# Binder swaps against a Bacteroidota transposase IS200-like domain-containing protein

The target is a transposase IS200-like domain-containing protein from Bacteroidota.

Target sequence, possibly a single domain: MDNIFKPGYLIRDQQAIYYMTFTIVGWIDIFSRRVYKDMLIASLKFCQEKKGLNLHAYVMMSNHVHLIASVKPGHSLSVFVRDFKKFTARSILDYIENETESRKEWMLHQFKYYASRHTRNEDYQIWVQDNHFVELFGPDFTQQKIDYIHDNPVRAGYVYDAADYVYSSASNYEEKESIIDVDCLWF

Starting minibinder: DEDDAFYDSLFDIDDPNSPLFKENVRIFAKAFRKAHRKGEKVSSPREHKEIFDEFAEDLWEGLKKLR

Backbone model:
Amino acid sequence: MDNIFKPGYLIRDQQAIYYMTFTIVGWIDIFSRRVYKDMLIASLKFCQEKKGLNLHAYVMMSNHVHLIASVKPGHSLSVFVRDFKKFTARSILDYIENETESRKEWMLHQFKYYASRHTRNEDYQIWVQDNHFVELFGPDFTQQKIDYIHDNPVRAGYVYDAADYVYSSASNYEEKESIIDVDCLWF
Amino acid sequence: DEDDAFYDSLFDIDDPNSPLFKENVRIFAKAFRKAHRKGEKVSSPREHKEIFDEFAEDLWEGLKKLR
């Protein structure tokens, strides 16, 4: 009998398809600037090419990202998640510290504040530590989550049509030109 | 590809103060800055994608030099 109260950040089946949400601490809108969304695109692209990532769907909102993803045989989805979060967090910090960012002082203060509330040995925390991961199985449930992800920018008032949002896989699923390749799931 | 296992080791996140991890982030940042600056001039998803396809090649080349 499975425990219905499993922690949200545990990936039970490393080869399954998971719906994942990654949120910036304090709901800080770091992704309001394109540069940080492009940084995540670049990171996902590297993971597709060198770390076995199968990216099935995504959306990048101002303070959080949804992914639907799996990994190729021989890889671990949990390892991908841990590497992706730590690498992107350090890359974001490196950019803030070394480039023009008007929010630098208060963002670094917030990231340091959130880090001090944990037992981890890090000076700054970018991502919320406890993420909920939802295993996707069956076409109806998976399609529902794909549609939910793609509708996020419409519900947020960014666009009237999901496929007009640059930083989501909605355009991939409509077979339009897109900024990153996606392993679309068709039902 | 025999290089994939090697590249998994380059993202050693067990020690965020590791010189190797910091150097990998620096190499990523350099390749990314080049790609992002080019991307400021593009006006289509196709051009955007092509720039980040090139980014992946630049990153790969930079990481190979750590050997």

All structures and binding effects described here are computed predictions, not measurements.

## 1. Binder positions 33 and 53

The design p.Arg33Leu + p.Asp53Ala is predicted to be neutral, so the starting binder remains the baseline. Leu33 trades a salt bridge with target Glu99 for packing against target Tyr95. Ala53 gives up a salt bridge with target Lys45 but removes a negative charge near target Glu49. These exchanges may cancel.

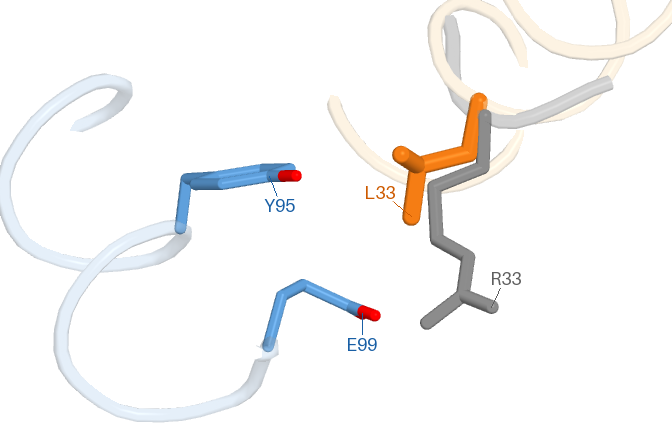
The p.Arg33Leu swap, old side chain gray and new orange, with target Tyr95 and Glu99 in blue. Only one of the repeated predictions is pictured each time, with dashes for its possible hydrogen bonds; the description keeps to bonds found in a majority of the models.

## 2. Binder position 24

With p.Asn24Leu, predicted affinity rises, and the swap is kept. In binder helix 2, Asn24 only grazes target Phe87, whereas leucine rests against it. A nonpolar side chain of similar size probably suits this aromatic surface better than an amide.

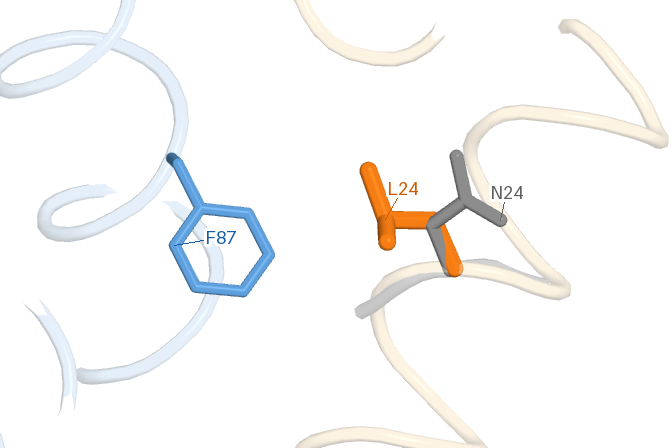
The p.Asn24Leu swap beside target Phe87.

## 3. Binder position 36

The p.His36Thr design ranks level with the baseline and is set aside. Histidine and threonine both lie against target Val35, suggesting that this contact does not need a ring.

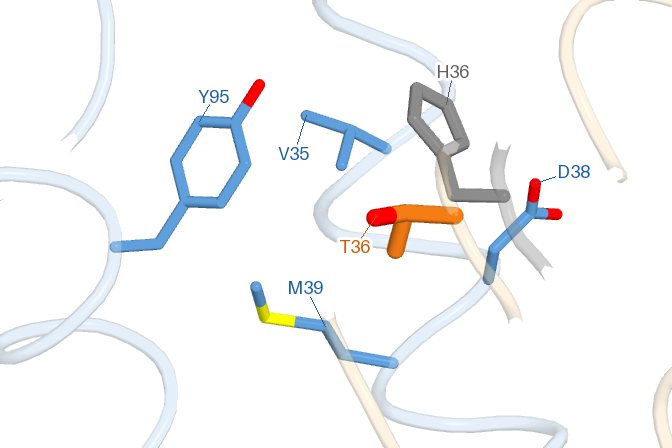
The p.His36Thr swap with target Val35, Asp38, Met39 and Tyr95.

## 4. Binder positions 39 and 48

Together, p.Gly39Leu + p.His48Arg give a predicted gain and enter the baseline. In binder helix 3, Arg48 replaces histidine's hydrogen bond to target Asp38 with a salt bridge and adds a hydrogen bond to target Tyr167, although it nears the positive target Arg34. Leu39 leans on Asp38, losing glycine's backbone hydrogen bond to Arg34. Either charge pairing or added packing could be responsible.

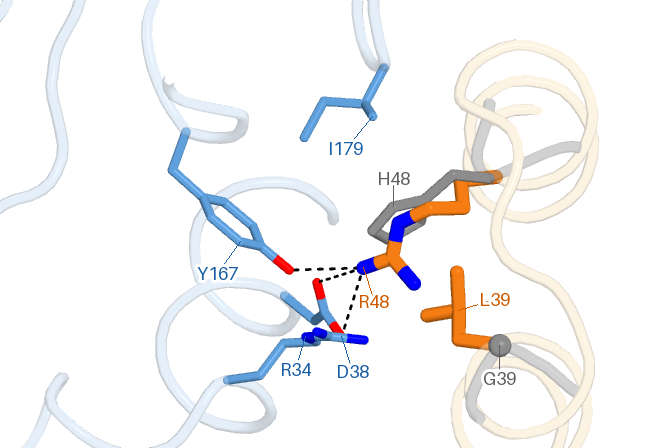
The p.Gly39Leu + p.His48Arg swaps with target Arg34, Asp38, Tyr167 and Ile179.

## 5. Binder position 59

The p.Leu59Phe swap is predicted to be beneficial and is carried forward. Leucine contacts target Phe46, while phenylalanine also reaches target Phe87. The larger ring plausibly covers this aromatic patch more fully, outweighing the lost salt bridge between binder Asp8 and target Lys51.

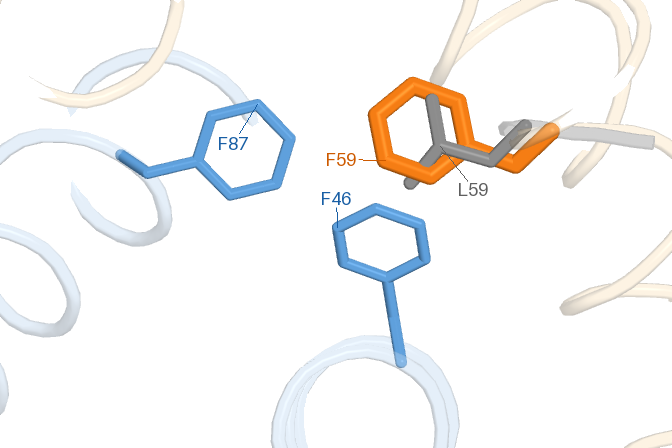
The p.Leu59Phe swap with target Phe46 and Phe87.

## 6. Binder positions 11 and 25

Predicted affinity falls with p.Phe11Tyr + p.Val25Trp, and the baseline stands. Tyr11 leaves target Phe46 and Lys51 for Val79 and a backbone hydrogen bond with Arg82. Trp25 adds contact with target Ser91 and a hydrogen bond to Asp94. However, binder Asp12 and Arg33 lose their salt bridges, so the extra bulk may unsettle the wider fit.

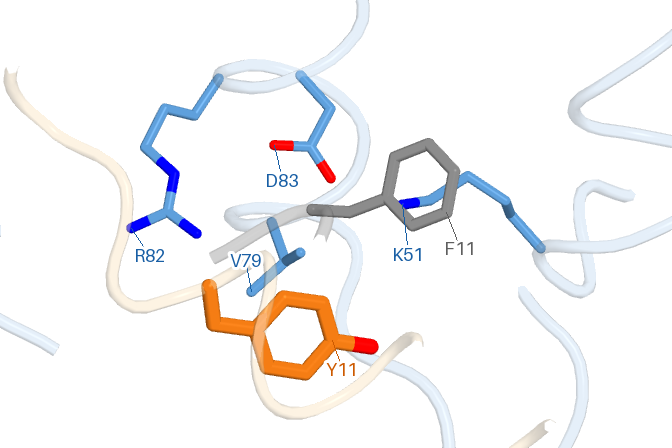
The p.Phe11Tyr swap, old binder overlaid on the new pose, with target Lys51, Val79, Arg82 and Asp83.

## 7. Binder positions 11 and 60

The pair p.Phe11Val + p.Trp60Ala leaves predicted affinity about unchanged and is not adopted. Both smaller side chains lose target Phe46, though Val11 picks up target Val79 and a backbone hydrogen bond with Arg82. Binder Tyr7 settles against target Phe46 and Lys50, perhaps compensating for the missing rings.

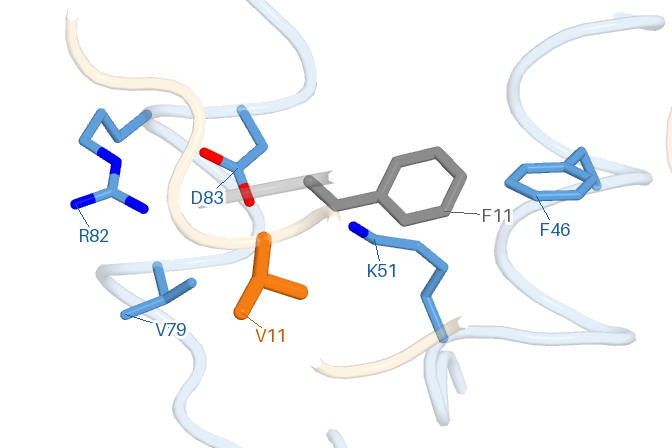
The p.Phe11Val swap with target Phe46, Lys51, Val79, Arg82 and Asp83.

## 8. Binder positions 39, 46 and 48

The design p.Leu39Tyr + p.Arg46Gln + p.Arg48Ile ranks lower and is dropped. Ile48 retains contact with target Ile179 but cannot form arginine's bonds to Asp38 and Tyr167. Tyr39 adds a hydrogen bond to target Asp38, while binder position 46 stays peripheral. The missing salt bridge may contribute, but this design does not isolate it.

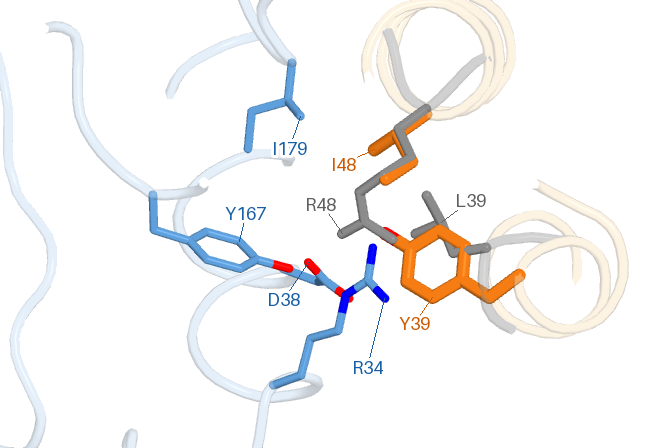
The p.Leu39Tyr + p.Arg48Ile swaps with target Arg34, Asp38, Tyr167 and Ile179.

## 9. Binder positions 12 and 60

A predicted gain follows p.Asp12Ser + p.Trp60Ile, and both swaps are kept. Ile60 preserves tryptophan's packing against target Phe46 and Lys50 and adds Glu49. Ser12 surrenders a salt bridge with target Arg82. Meanwhile, binder Asp3 pairs with target Lys50, and binder Asp4 hydrogen-bonds to target His75, so the benefit may partly reflect how binder helix 1 sits.

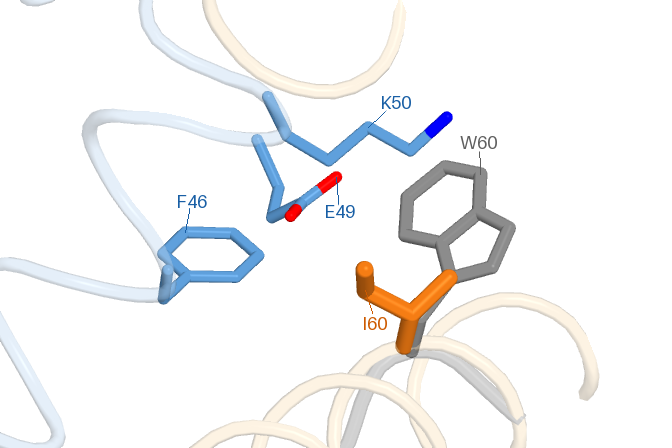
The p.Trp60Ile swap with target Phe46, Glu49 and Lys50.

## 10. Binder positions 25 and 48

The combination p.Val25Gln + p.Arg48Ile is predicted to be neutral, leaving the baseline in place. Ile48 again forfeits the bonds to target Asp38 and Tyr167. Gln25 loses valine's contact with target Asp94 but hydrogen-bonds to Ser91 and the Phe87 backbone. Either these bonds compensate, or binder Arg48 matters less than design 8 suggests.

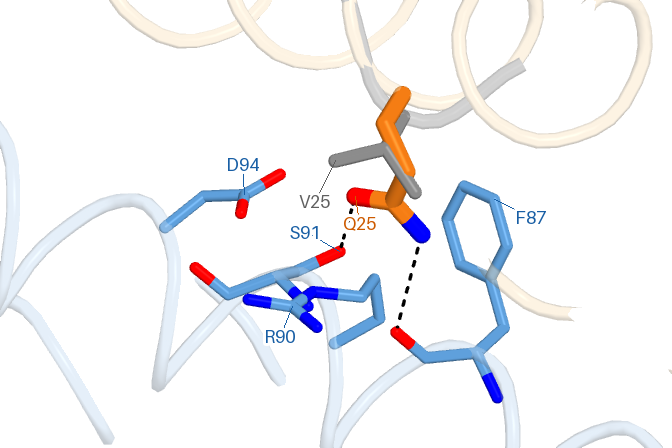
The p.Val25Gln swap with target Phe87, Arg90, Ser91 and Asp94.

## 11. Binder positions 14 and 52

Predicted affinity holds steady with p.Asp14Ser + p.Phe52Tyr, and neither swap is retained. Tyr52 keeps phenylalanine's packing against target Asp38, Ile41, Ala42 and Ile179 while adding a hydrogen bond to Asp38. Ser14 loses a salt bridge with target Lys86, possibly offsetting that bond.

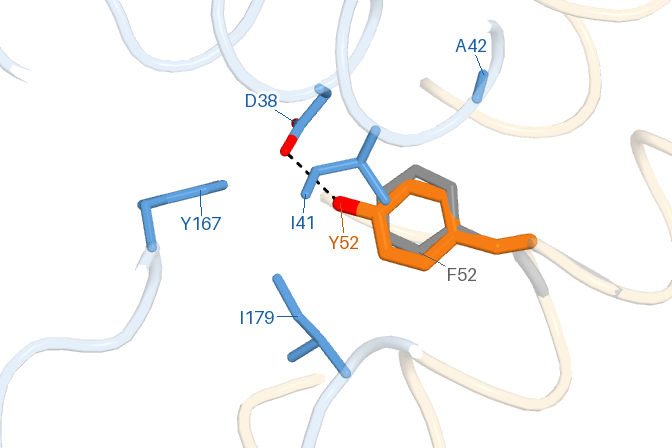
The p.Phe52Tyr swap with target Asp38, Ile41, Ala42, Tyr167 and Ile179.

## 12. Binder positions 28 and 48

The design p.Phe28Leu + p.Arg48Tyr is predicted to be deleterious and is discarded. Leu28 still meets target Phe87 but no longer reaches Ala42 or Ser91. Tyr48 replaces the salt bridge to target Asp38 with a hydrogen bond and loses the bond to Tyr167. Reduced packing and lost charge pairing are both plausible causes.

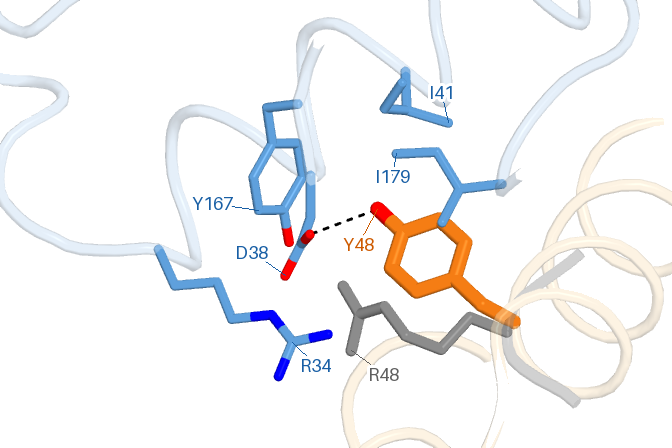
The p.Arg48Tyr swap with target Arg34, Asp38, Ile41, Tyr167 and Ile179.

## 13. Binder position 7

On its own, p.Tyr7Asp brings a predicted loss, so tyrosine stays. Its ring lies against target Phe46 and Lys50, whereas aspartate makes no lasting contact with the target. Despite the nearby lysine, this site appears to favor a broad packing surface over a short acidic side chain.

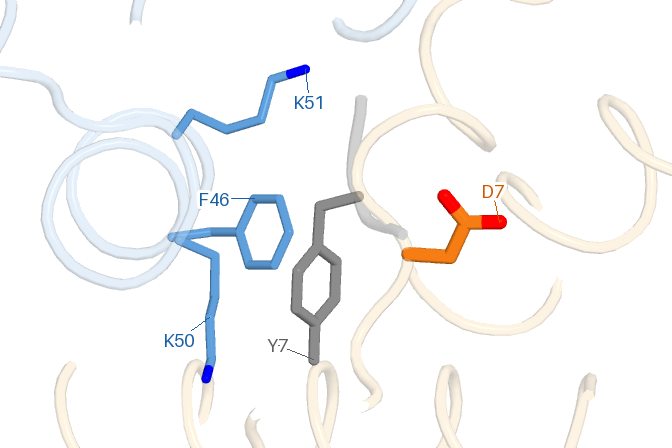
The p.Tyr7Asp swap with target Phe46, Lys50 and Lys51.

## 14. Binder positions 21, 28 and 36

With p.Phe21Tyr + p.Phe28Tyr + p.His36Lys, the design ranks higher and becomes the baseline. Both tyrosines keep their rings against target Phe87 while hydrogen-bonding to the target backbone, Tyr21 at Phe87 and Tyr28 at Met39. Lys36 retains target Val35 and extends to Tyr95. Adding polar anchors to existing packing probably helps, though no individual swap can be credited.

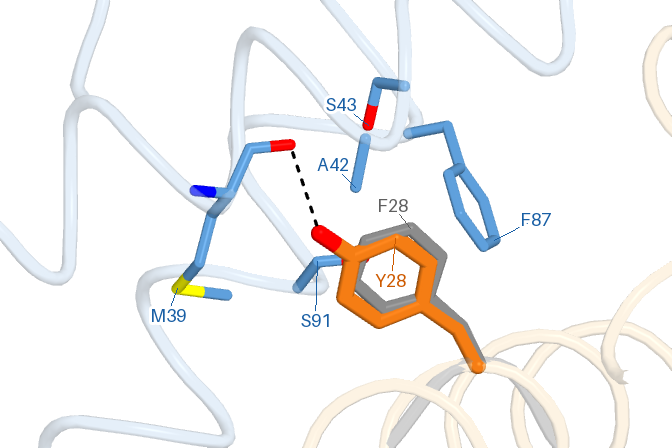
The p.Phe28Tyr swap with target Met39, Ala42, Ser43, Phe87 and Ser91.

## 15. Binder positions 55 and 60

Predicted affinity falls sharply with p.Phe55Arg + p.Ile60Tyr, and neither swap is kept. Local contacts hardly explain this: Arg55 still meets target Ala42, and Tyr60 keeps target Phe46 and Lys50 while hydrogen-bonding to Glu49. Placing a charge against nonpolar Ala42 may be costly. Binder Asp3 and Asp4 also lose their links to target Lys50 and His75.

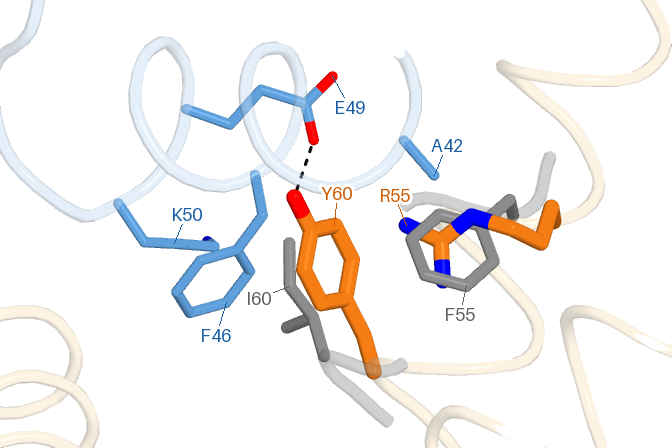
The p.Phe55Arg + p.Ile60Tyr swaps with target Ala42, Phe46, Glu49 and Lys50.

## What the predictions favor

Design 14 is the best overall and ranks far higher than the start. It carries p.Asp12Ser + p.Phe21Tyr + p.Asn24Leu + p.Phe28Tyr + p.His36Lys + p.Gly39Leu + p.His48Arg + p.Leu59Phe + p.Trp60Ile.

Final sequence: DEDDAFYDSLFSIDDPNSPLYKELVRIYAKAFRKAKRKLEKVSSPRERKEIFDEFAEDFIEGLKKLR

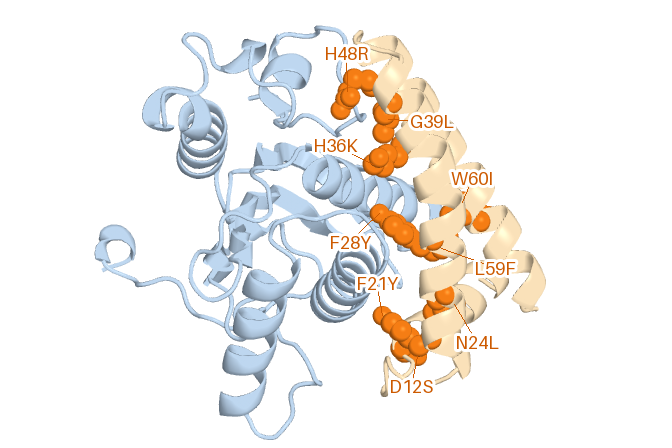
The final complex, target pale blue and binder pale orange, with side chains that differ from the start as orange spheres.

The predictions favor hydrophobic coverage of target Phe46 and Phe87, supplied by binder Tyr7, Phe11, Tyr21, Tyr28, Phe59 and Ile60. Single swaps support aromatic rings at binder positions 7 and 59 and leucine at 24, although that leucine's Phe87 contact does not persist. Tyrosines that reach the target backbone from positions 21 and 28 are favored jointly with Lys36.

Around target Asp38 and Ala42, the preferred binder combines nonpolar Phe32, Leu39, Phe52 and Phe55 with a positive Arg48, whose replacement is tolerated here only alongside Gln25.

The predictions argue against aspartate at binder position 7 and against several combinations: Tyr11 with Trp25, Leu28 with Tyr48, Tyr39 with Gln46 and Ile48, and above all Arg55 with Tyr60. Each combination forms a new hydrogen bond yet ranks lower, so such bonds are best sought where the surrounding packing and charge pairs survive.